# A nanobody against a Bacillaceae LXG domain

The surface this nanobody covers is a helical face of the LXG domain of a WXG superfamily protein from Bacillaceae. The face mixes hydrophobic side chains with polar and charged ones.

Target sequence: MEKHIHVMKQSVELTDTMIEGLQHIQSLFSEGKMESTMFLFEDIVTAFSSVEGAIQPVMEELSQQDLDNHLQRVRNALEVTVTAYERKQYGKVQEIIQFTLLPQTTSLQQNLETAFQPYILS

Starting nanobody: QVQLQESGGGLVQPGGSLRLSCIASGRTFNIQNYGWFRQVPGKERTFVSGINWDSGTTYYVNSVKGRFTISRDRAKNTVYLQMNSLKPEDTAVYYCAAVDGDTLEYYWGQGTQVTVSS

Every structure, gain, loss and neutral effect described here is estimated by computation, not measured. Residues are numbered sequentially along each chain, without an antibody numbering scheme. Each candidate carries one or more replacements in the binder and is compared with the parent, the best design up to that point.

## The helical face

What happens when Y59A in CDR2 is combined with A97I in CDR3?

Prediction: The pair is strongly deleterious. In the parent, binder Tyr59 rests against target Pro103, and binder Ala97 against target Phe99. The candidate cannot be docked reliably. Removing a ring may leave a gap and adding a branched side chain may cause crowding, but the two effects cannot be separated.

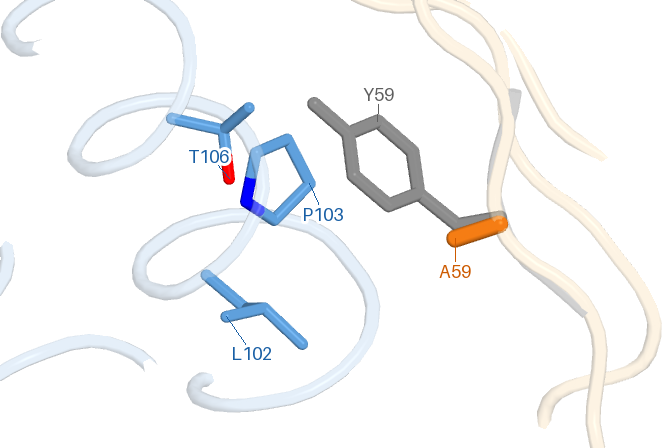
Y59A laid onto the parent's pose near target Leu102, Pro103 and Thr106, with the old side chain gray, the new one orange and target residues blue. Here and below, any dashes link polar atoms that lie close in one sampled model; the discussion ignores those that don't recur across predictions.

How does Y106W in CDR3 fare?

Prediction: It is a far poorer predicted binder. Binder Tyr106 lies against target Glu95 and Phe99 and hydrogen-bonds to Glu95 and Thr100. With tryptophan, no dependable pose emerges. The larger ring lacks tyrosine's hydroxyl, so aromatic character alone seems insufficient.

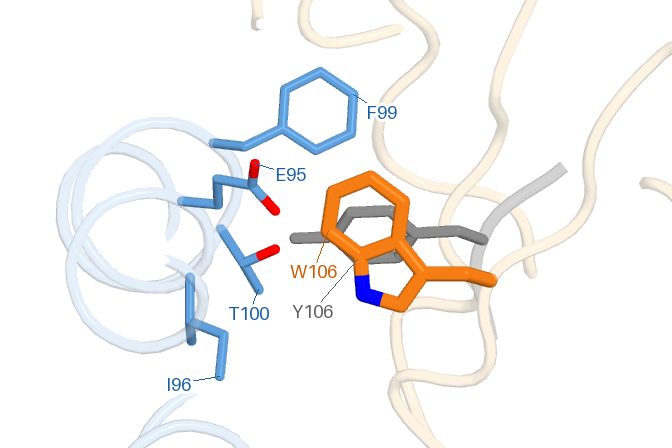
Y106W beside target Glu95, Ile96, Phe99 and Thr100.

What follows from A97R together with D102W, both in CDR3?

Prediction: The effect is strongly negative. Binder Ala97 touches target Phe99, while binder Asp102 forms a salt bridge with target Arg73 and a backbone hydrogen bond to Asn76. The candidate's placement is uncertain. A charge beside Phe99 or the removal of the acid could each be responsible.

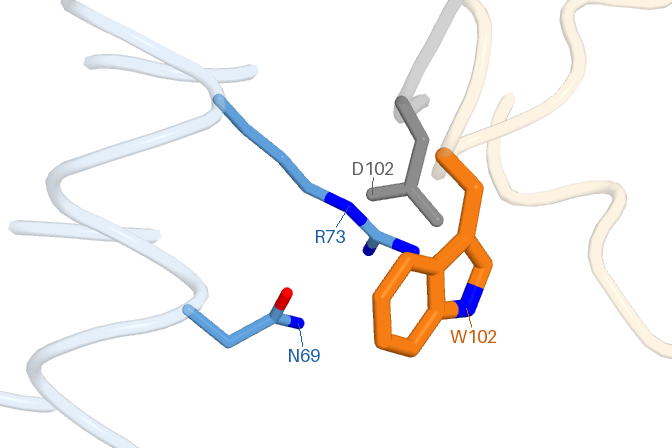
D102W laid onto the parent's pose near target Asn69 and Arg73.

## CDR1 and CDR3 on the helices

What does Q32L in CDR1 do?

Prediction: It is neutral, and the parent stays. Binder Gln32 contacts target Arg73 and Gln104, hydrogen-bonding to the latter. Leucine keeps only the packing against Gln104, while binder Asn33 gains contact with target Phe99. The hydrogen bond appears dispensable.

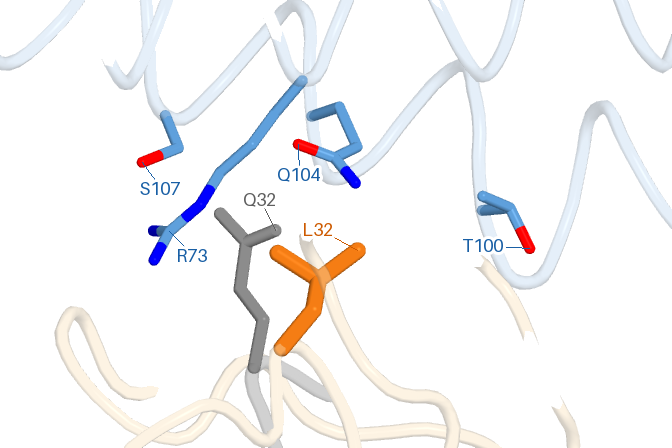
Q32L near target Arg73, Thr100, Gln104 and Ser107.

How does L104Y in CDR3 compare with the parent?

Prediction: It is inferior by the score. Binder Leu104 sits against target Asn76, Ala77 and Val80, a patch of modest-sized side chains suited to aliphatic packing. The tyrosine candidate has no trustworthy pose, perhaps because its long, rigid ring does not fit there.

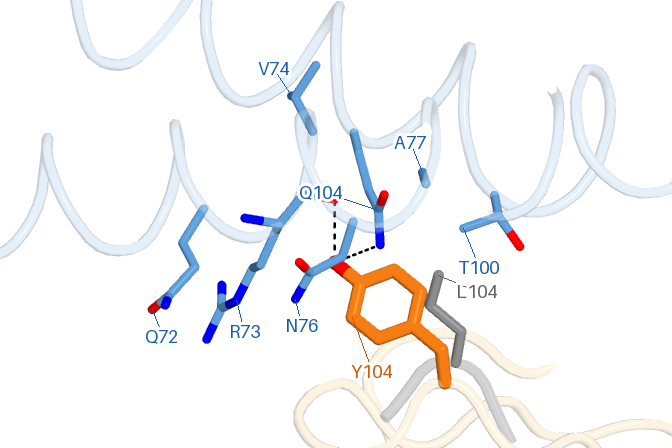
L104Y near target Arg73, Asn76, Ala77 and Thr100.

What is the effect of A97K in CDR3?

Prediction: It is highly damaging. The methyl group of binder Ala97 meets target Phe99, and with lysine the complex cannot be modelled with confidence. Isoleucine, arginine and lysine are all larger than alanine, so limited space is a plausible common explanation, although only lysine is tested alone.

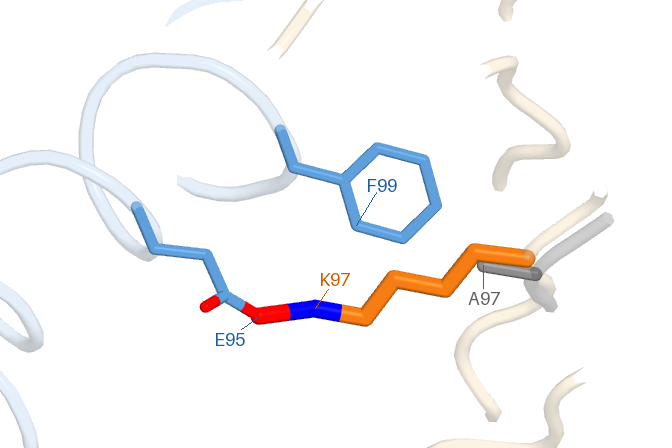
A97K beside target Glu95 and Phe99.

What does N33V in CDR1 change?

Prediction: It is tolerated, with no clear gain, and is not kept. Binder Asn33 only grazes target Phe99, Thr100, Pro103 and Gln104, whereas valine nestles against Phe99 and Pro103. Binder Asn62 and Gly101 gain hydrogen bonds to target Ser30 and Gln104, respectively, and binder Gln32 loses contact with target Arg73. The added contacts alone do not make a better design.

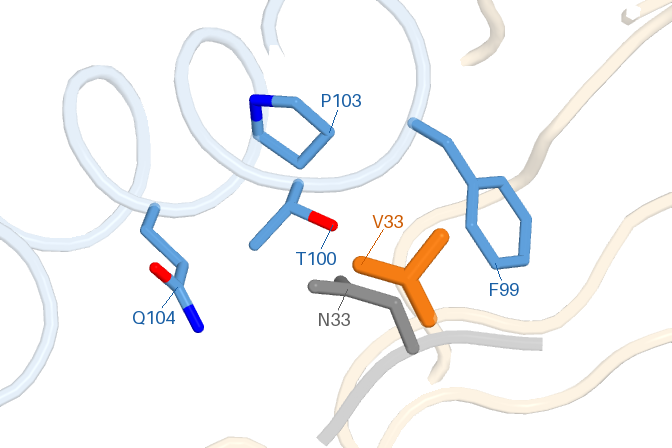
N33V near target Phe99, Thr100, Pro103 and Gln104.

How does Y106K in CDR3 turn out?

Prediction: The effect is strongly negative. Lysine could in principle pair with target Glu95, but it gives up the ring that binder Tyr106 lays against target Phe99, and no reliable pose results. Together with the tryptophan result, this suggests that the site suits tyrosine's combination of shape and hydroxyl.

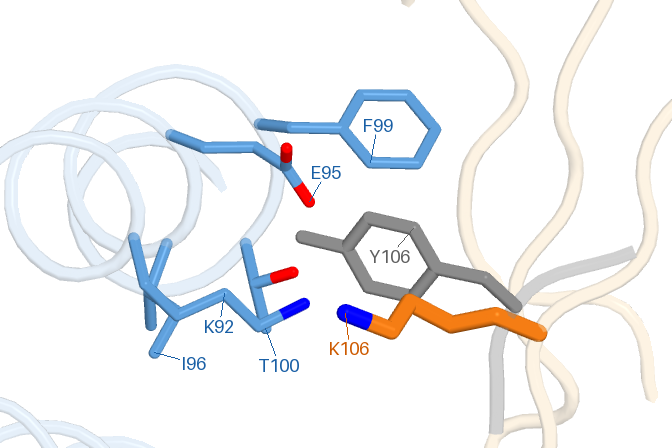
Y106K laid onto the parent's pose near target Lys92, Glu95, Ile96, Phe99 and Thr100.

## Around target Arg73 and Gln104

What comes of G101D in CDR3?

Prediction: It is strongly beneficial and gives a new parent. Binder Gly101 hardly reaches target Arg73 and Gln104. Aspartate contacts both and hydrogen-bonds to Gln104 through its backbone and side chain. Binder Asn52 gains a hydrogen bond to target Ser107, while binder Gln32 loses its contacts with Arg73 and Gln104. An acid probably suits this spot between a positive charge and a hydrogen-bond donor.

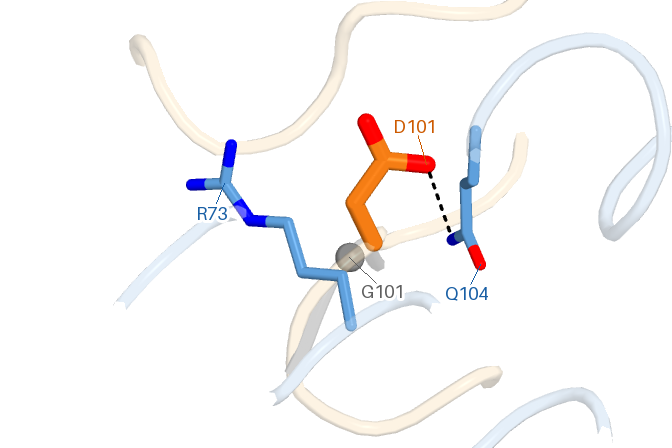
G101D beside target Arg73 and Gln104.

How does the new parent respond to D102N in CDR3?

Prediction: The candidate is a much poorer predicted binder. Binder Asp102 forms a salt bridge with target Arg73, while the uncharged asparagine merely brushes Arg73 and Asn76. Binder Asn52 also loses its bond to target Ser107, and binder Asp101 its packing against target Gln104. In this parent, the charge at 102 seems to help hold the loop in place.

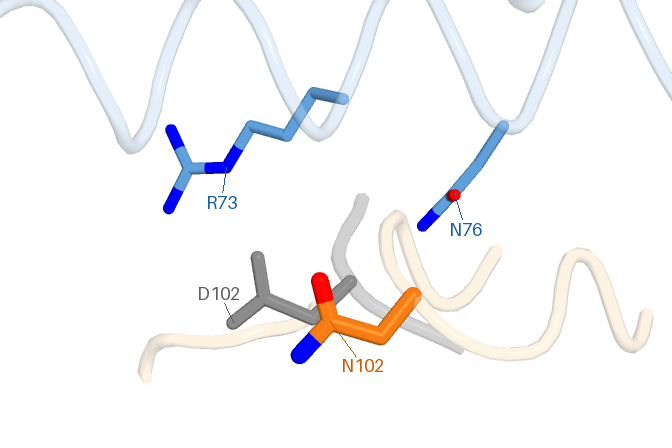
D102N beside target Arg73 and Asn76.

## Around target Phe99 and Pro103

What does A98M in CDR3 bring?

Prediction: It is highly deleterious. Alanine and methionine alike make only marginal contact with target Phe99. Elsewhere, binder Asn52, Thr57 and Asp101 lose hydrogen bonds to target Ser107, Gln110 and Gln104, respectively. The local contact does not explain this, though the extra bulk may disturb the binder's loops.

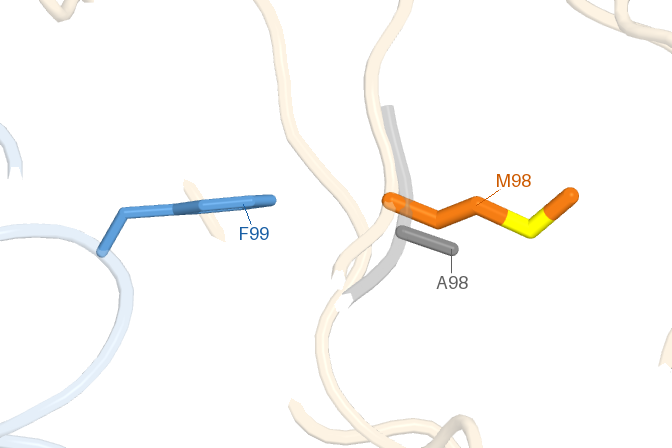
A98M near target Phe99.

What happens with N30D and Y34A, both in CDR1?

Prediction: Together they are very damaging. Binder Asn30 has only slight contact with target Arg73, as does binder Tyr34 with target Phe99, yet the candidate cannot be placed reliably. Such light contacts do not account for the result. Tyr34 might support the binder's own structure, but neither replacement is tested alone.

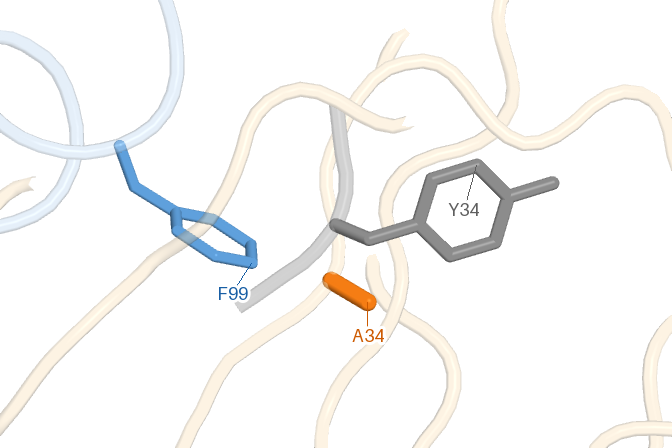
Y34A near target Phe99.

How do N33I in CDR1 and Y59F in CDR2 fare together?

Prediction: The effect is positive, and both are carried forward. In the parent, binder Asn33 contacts target Pro103, while isoleucine also reaches Phe99 and Gln104. Binder Phe59 keeps tyrosine's contacts with target Leu102 and Pro103 and adds Thr106. Binder Ser55 gains a hydrogen bond to target Gln110, though binder Asn52 and Asp101 lose theirs to target Ser107 and Gln104. Broader nonpolar packing may outweigh those losses, but the credit belongs to the pair.

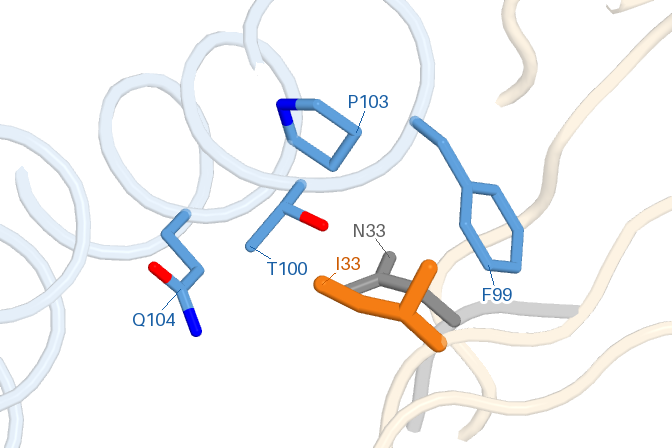
N33I near target Phe99, Thr100, Pro103 and Gln104.

What is the result of G35R in CDR1?

Prediction: The candidate is far inferior by the score. Binder Gly35 lies at the fringe of contact with target Phe99, and arginine leaves the binding pose in doubt. A long, charged side chain probably has no room among the binder residues surrounding that ring.

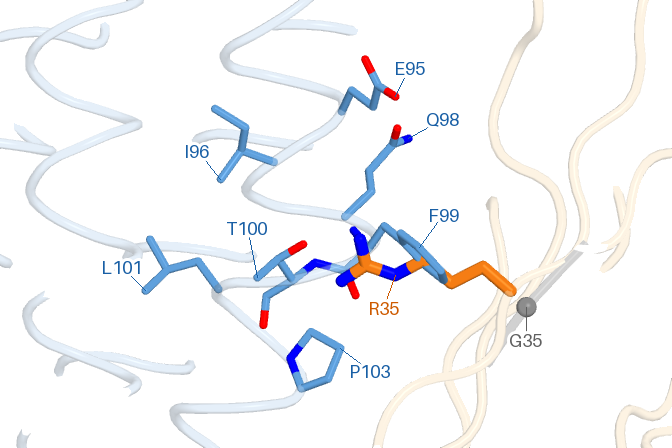
G35R laid onto the parent's pose near target Glu95, Gln98, Phe99 and Pro103.

## Around target Asn76

What does L104V in CDR3 do?

Prediction: It is advantageous and joins the parent. Valine keeps leucine's contacts with target Asn76 and Val80 but gives up Ala77. Binder Asp101 gains a backbone hydrogen bond to target Asn76 and regains a bond to Gln104, and binder Gln32 again touches target Arg73. Binder Ile33 loses contact with target Gln104, and binder Ser55 its bond to target Gln110. The shorter side chain may let the loop settle more favorably, consistent with tyrosine's poorer showing.

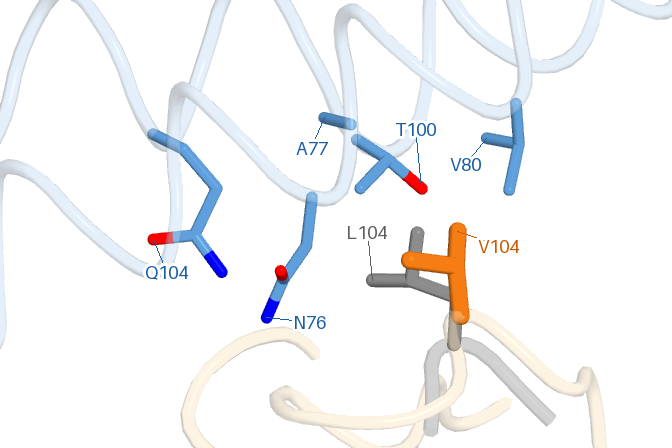
L104V near target Asn76, Ala77 and Val80.

What does D102N in CDR3 do in this parent?

Prediction: This time it is neutral, and it is not kept. Aspartate and asparagine both make a backbone hydrogen bond to target Asn76. In this parent, the salt bridge to target Arg73 comes from binder Asp101, which probably explains why the charge at 102 no longer matters.

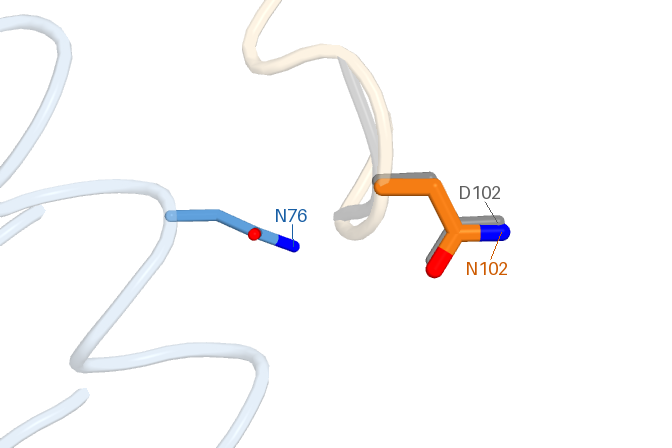
D102N beside target Asn76.

How does D102G compare?

Prediction: It is tolerated, leaving the parent in place. Glycine preserves the hydrogen bond to target Asn76, as expected for an interaction that needs only the binder's backbone.

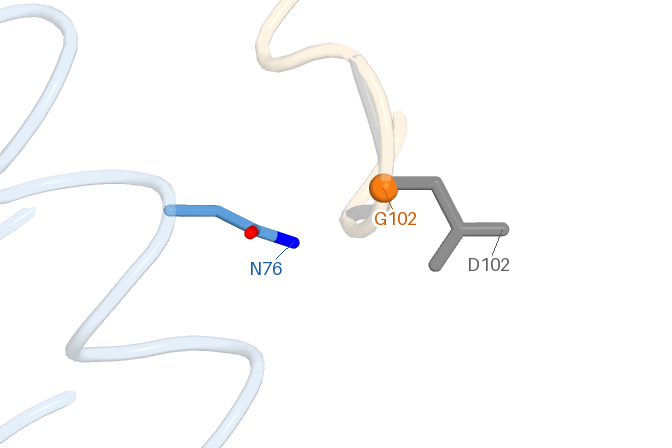
D102G beside target Asn76.

What is the effect of D102Y?

Prediction: The effect is neutral, so aspartate stays. Tyrosine retains the backbone bond to target Asn76 and adds packing against target Gln72 and Arg73, without a clear benefit.

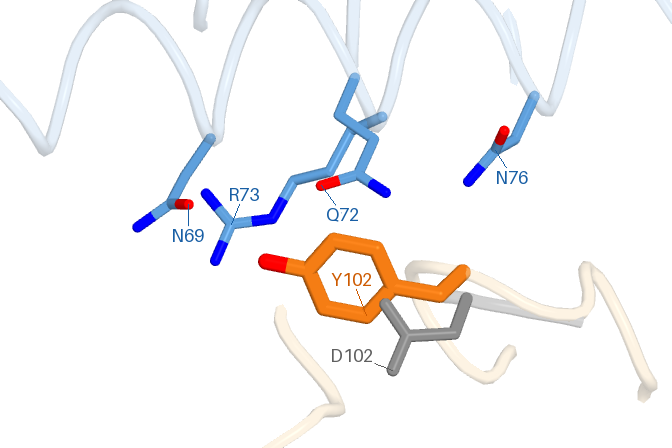
D102Y near target Asn69, Gln72, Arg73 and Asn76.

## What this target wants from a binder

The best design carries N33I, Y59F, G101D and L104V. It is a far better predicted binder than the starting nanobody, and its interface is modelled with confidence.

Best design: QVQLQESGGGLVQPGGSLRLSCIASGRTFNIQIYGWFRQVPGKERTFVSGINWDSGTTFYVNSVKGRFTISRDRAKNTVYLQMNSLKPEDTAVYYCAAVDDDTVEYYWGQGTQVTVSS

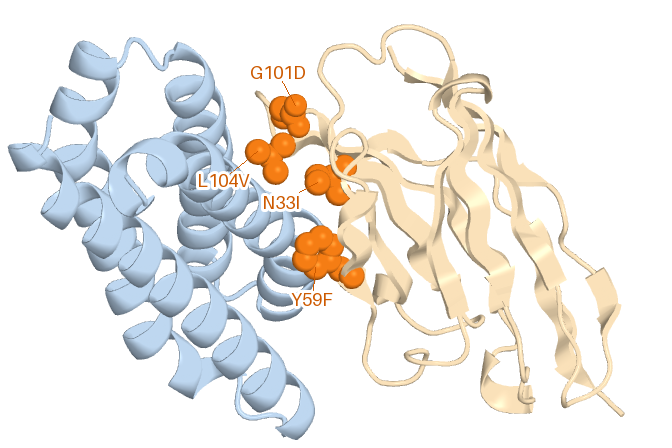
The whole final complex, with the target pale blue, the binder pale orange and the side chains that differ from the start as orange spheres.

The predictions favor a close, largely nonpolar enclosure of target Phe99, formed by binder Ile33, Phe37, Phe47, Ala97, Val99 and Tyr106. Tyrosine is preferred at binder position 106, where it also hydrogen-bonds to target Thr100. Binder Phe59 extends the packing across target Leu102, Pro103 and Thr106, and binder Thr57 bonds to target Gln110.

On the polar side, the predictions favor an acid paired with target Arg73. Binder Asp101 provides it while also bonding to target Asn76 and Gln104. With that arrangement in place, binder position 102 contributes through its backbone and accepts varied side chains. Binder position 104 does best with a compact aliphatic residue against target Asn76 and Val80.

The changes to avoid are long side chains at binder positions 35, 97 and 98, tyrosine at 104, tryptophan or lysine at 106, and removal of whichever acid forms the salt bridge with target Arg73.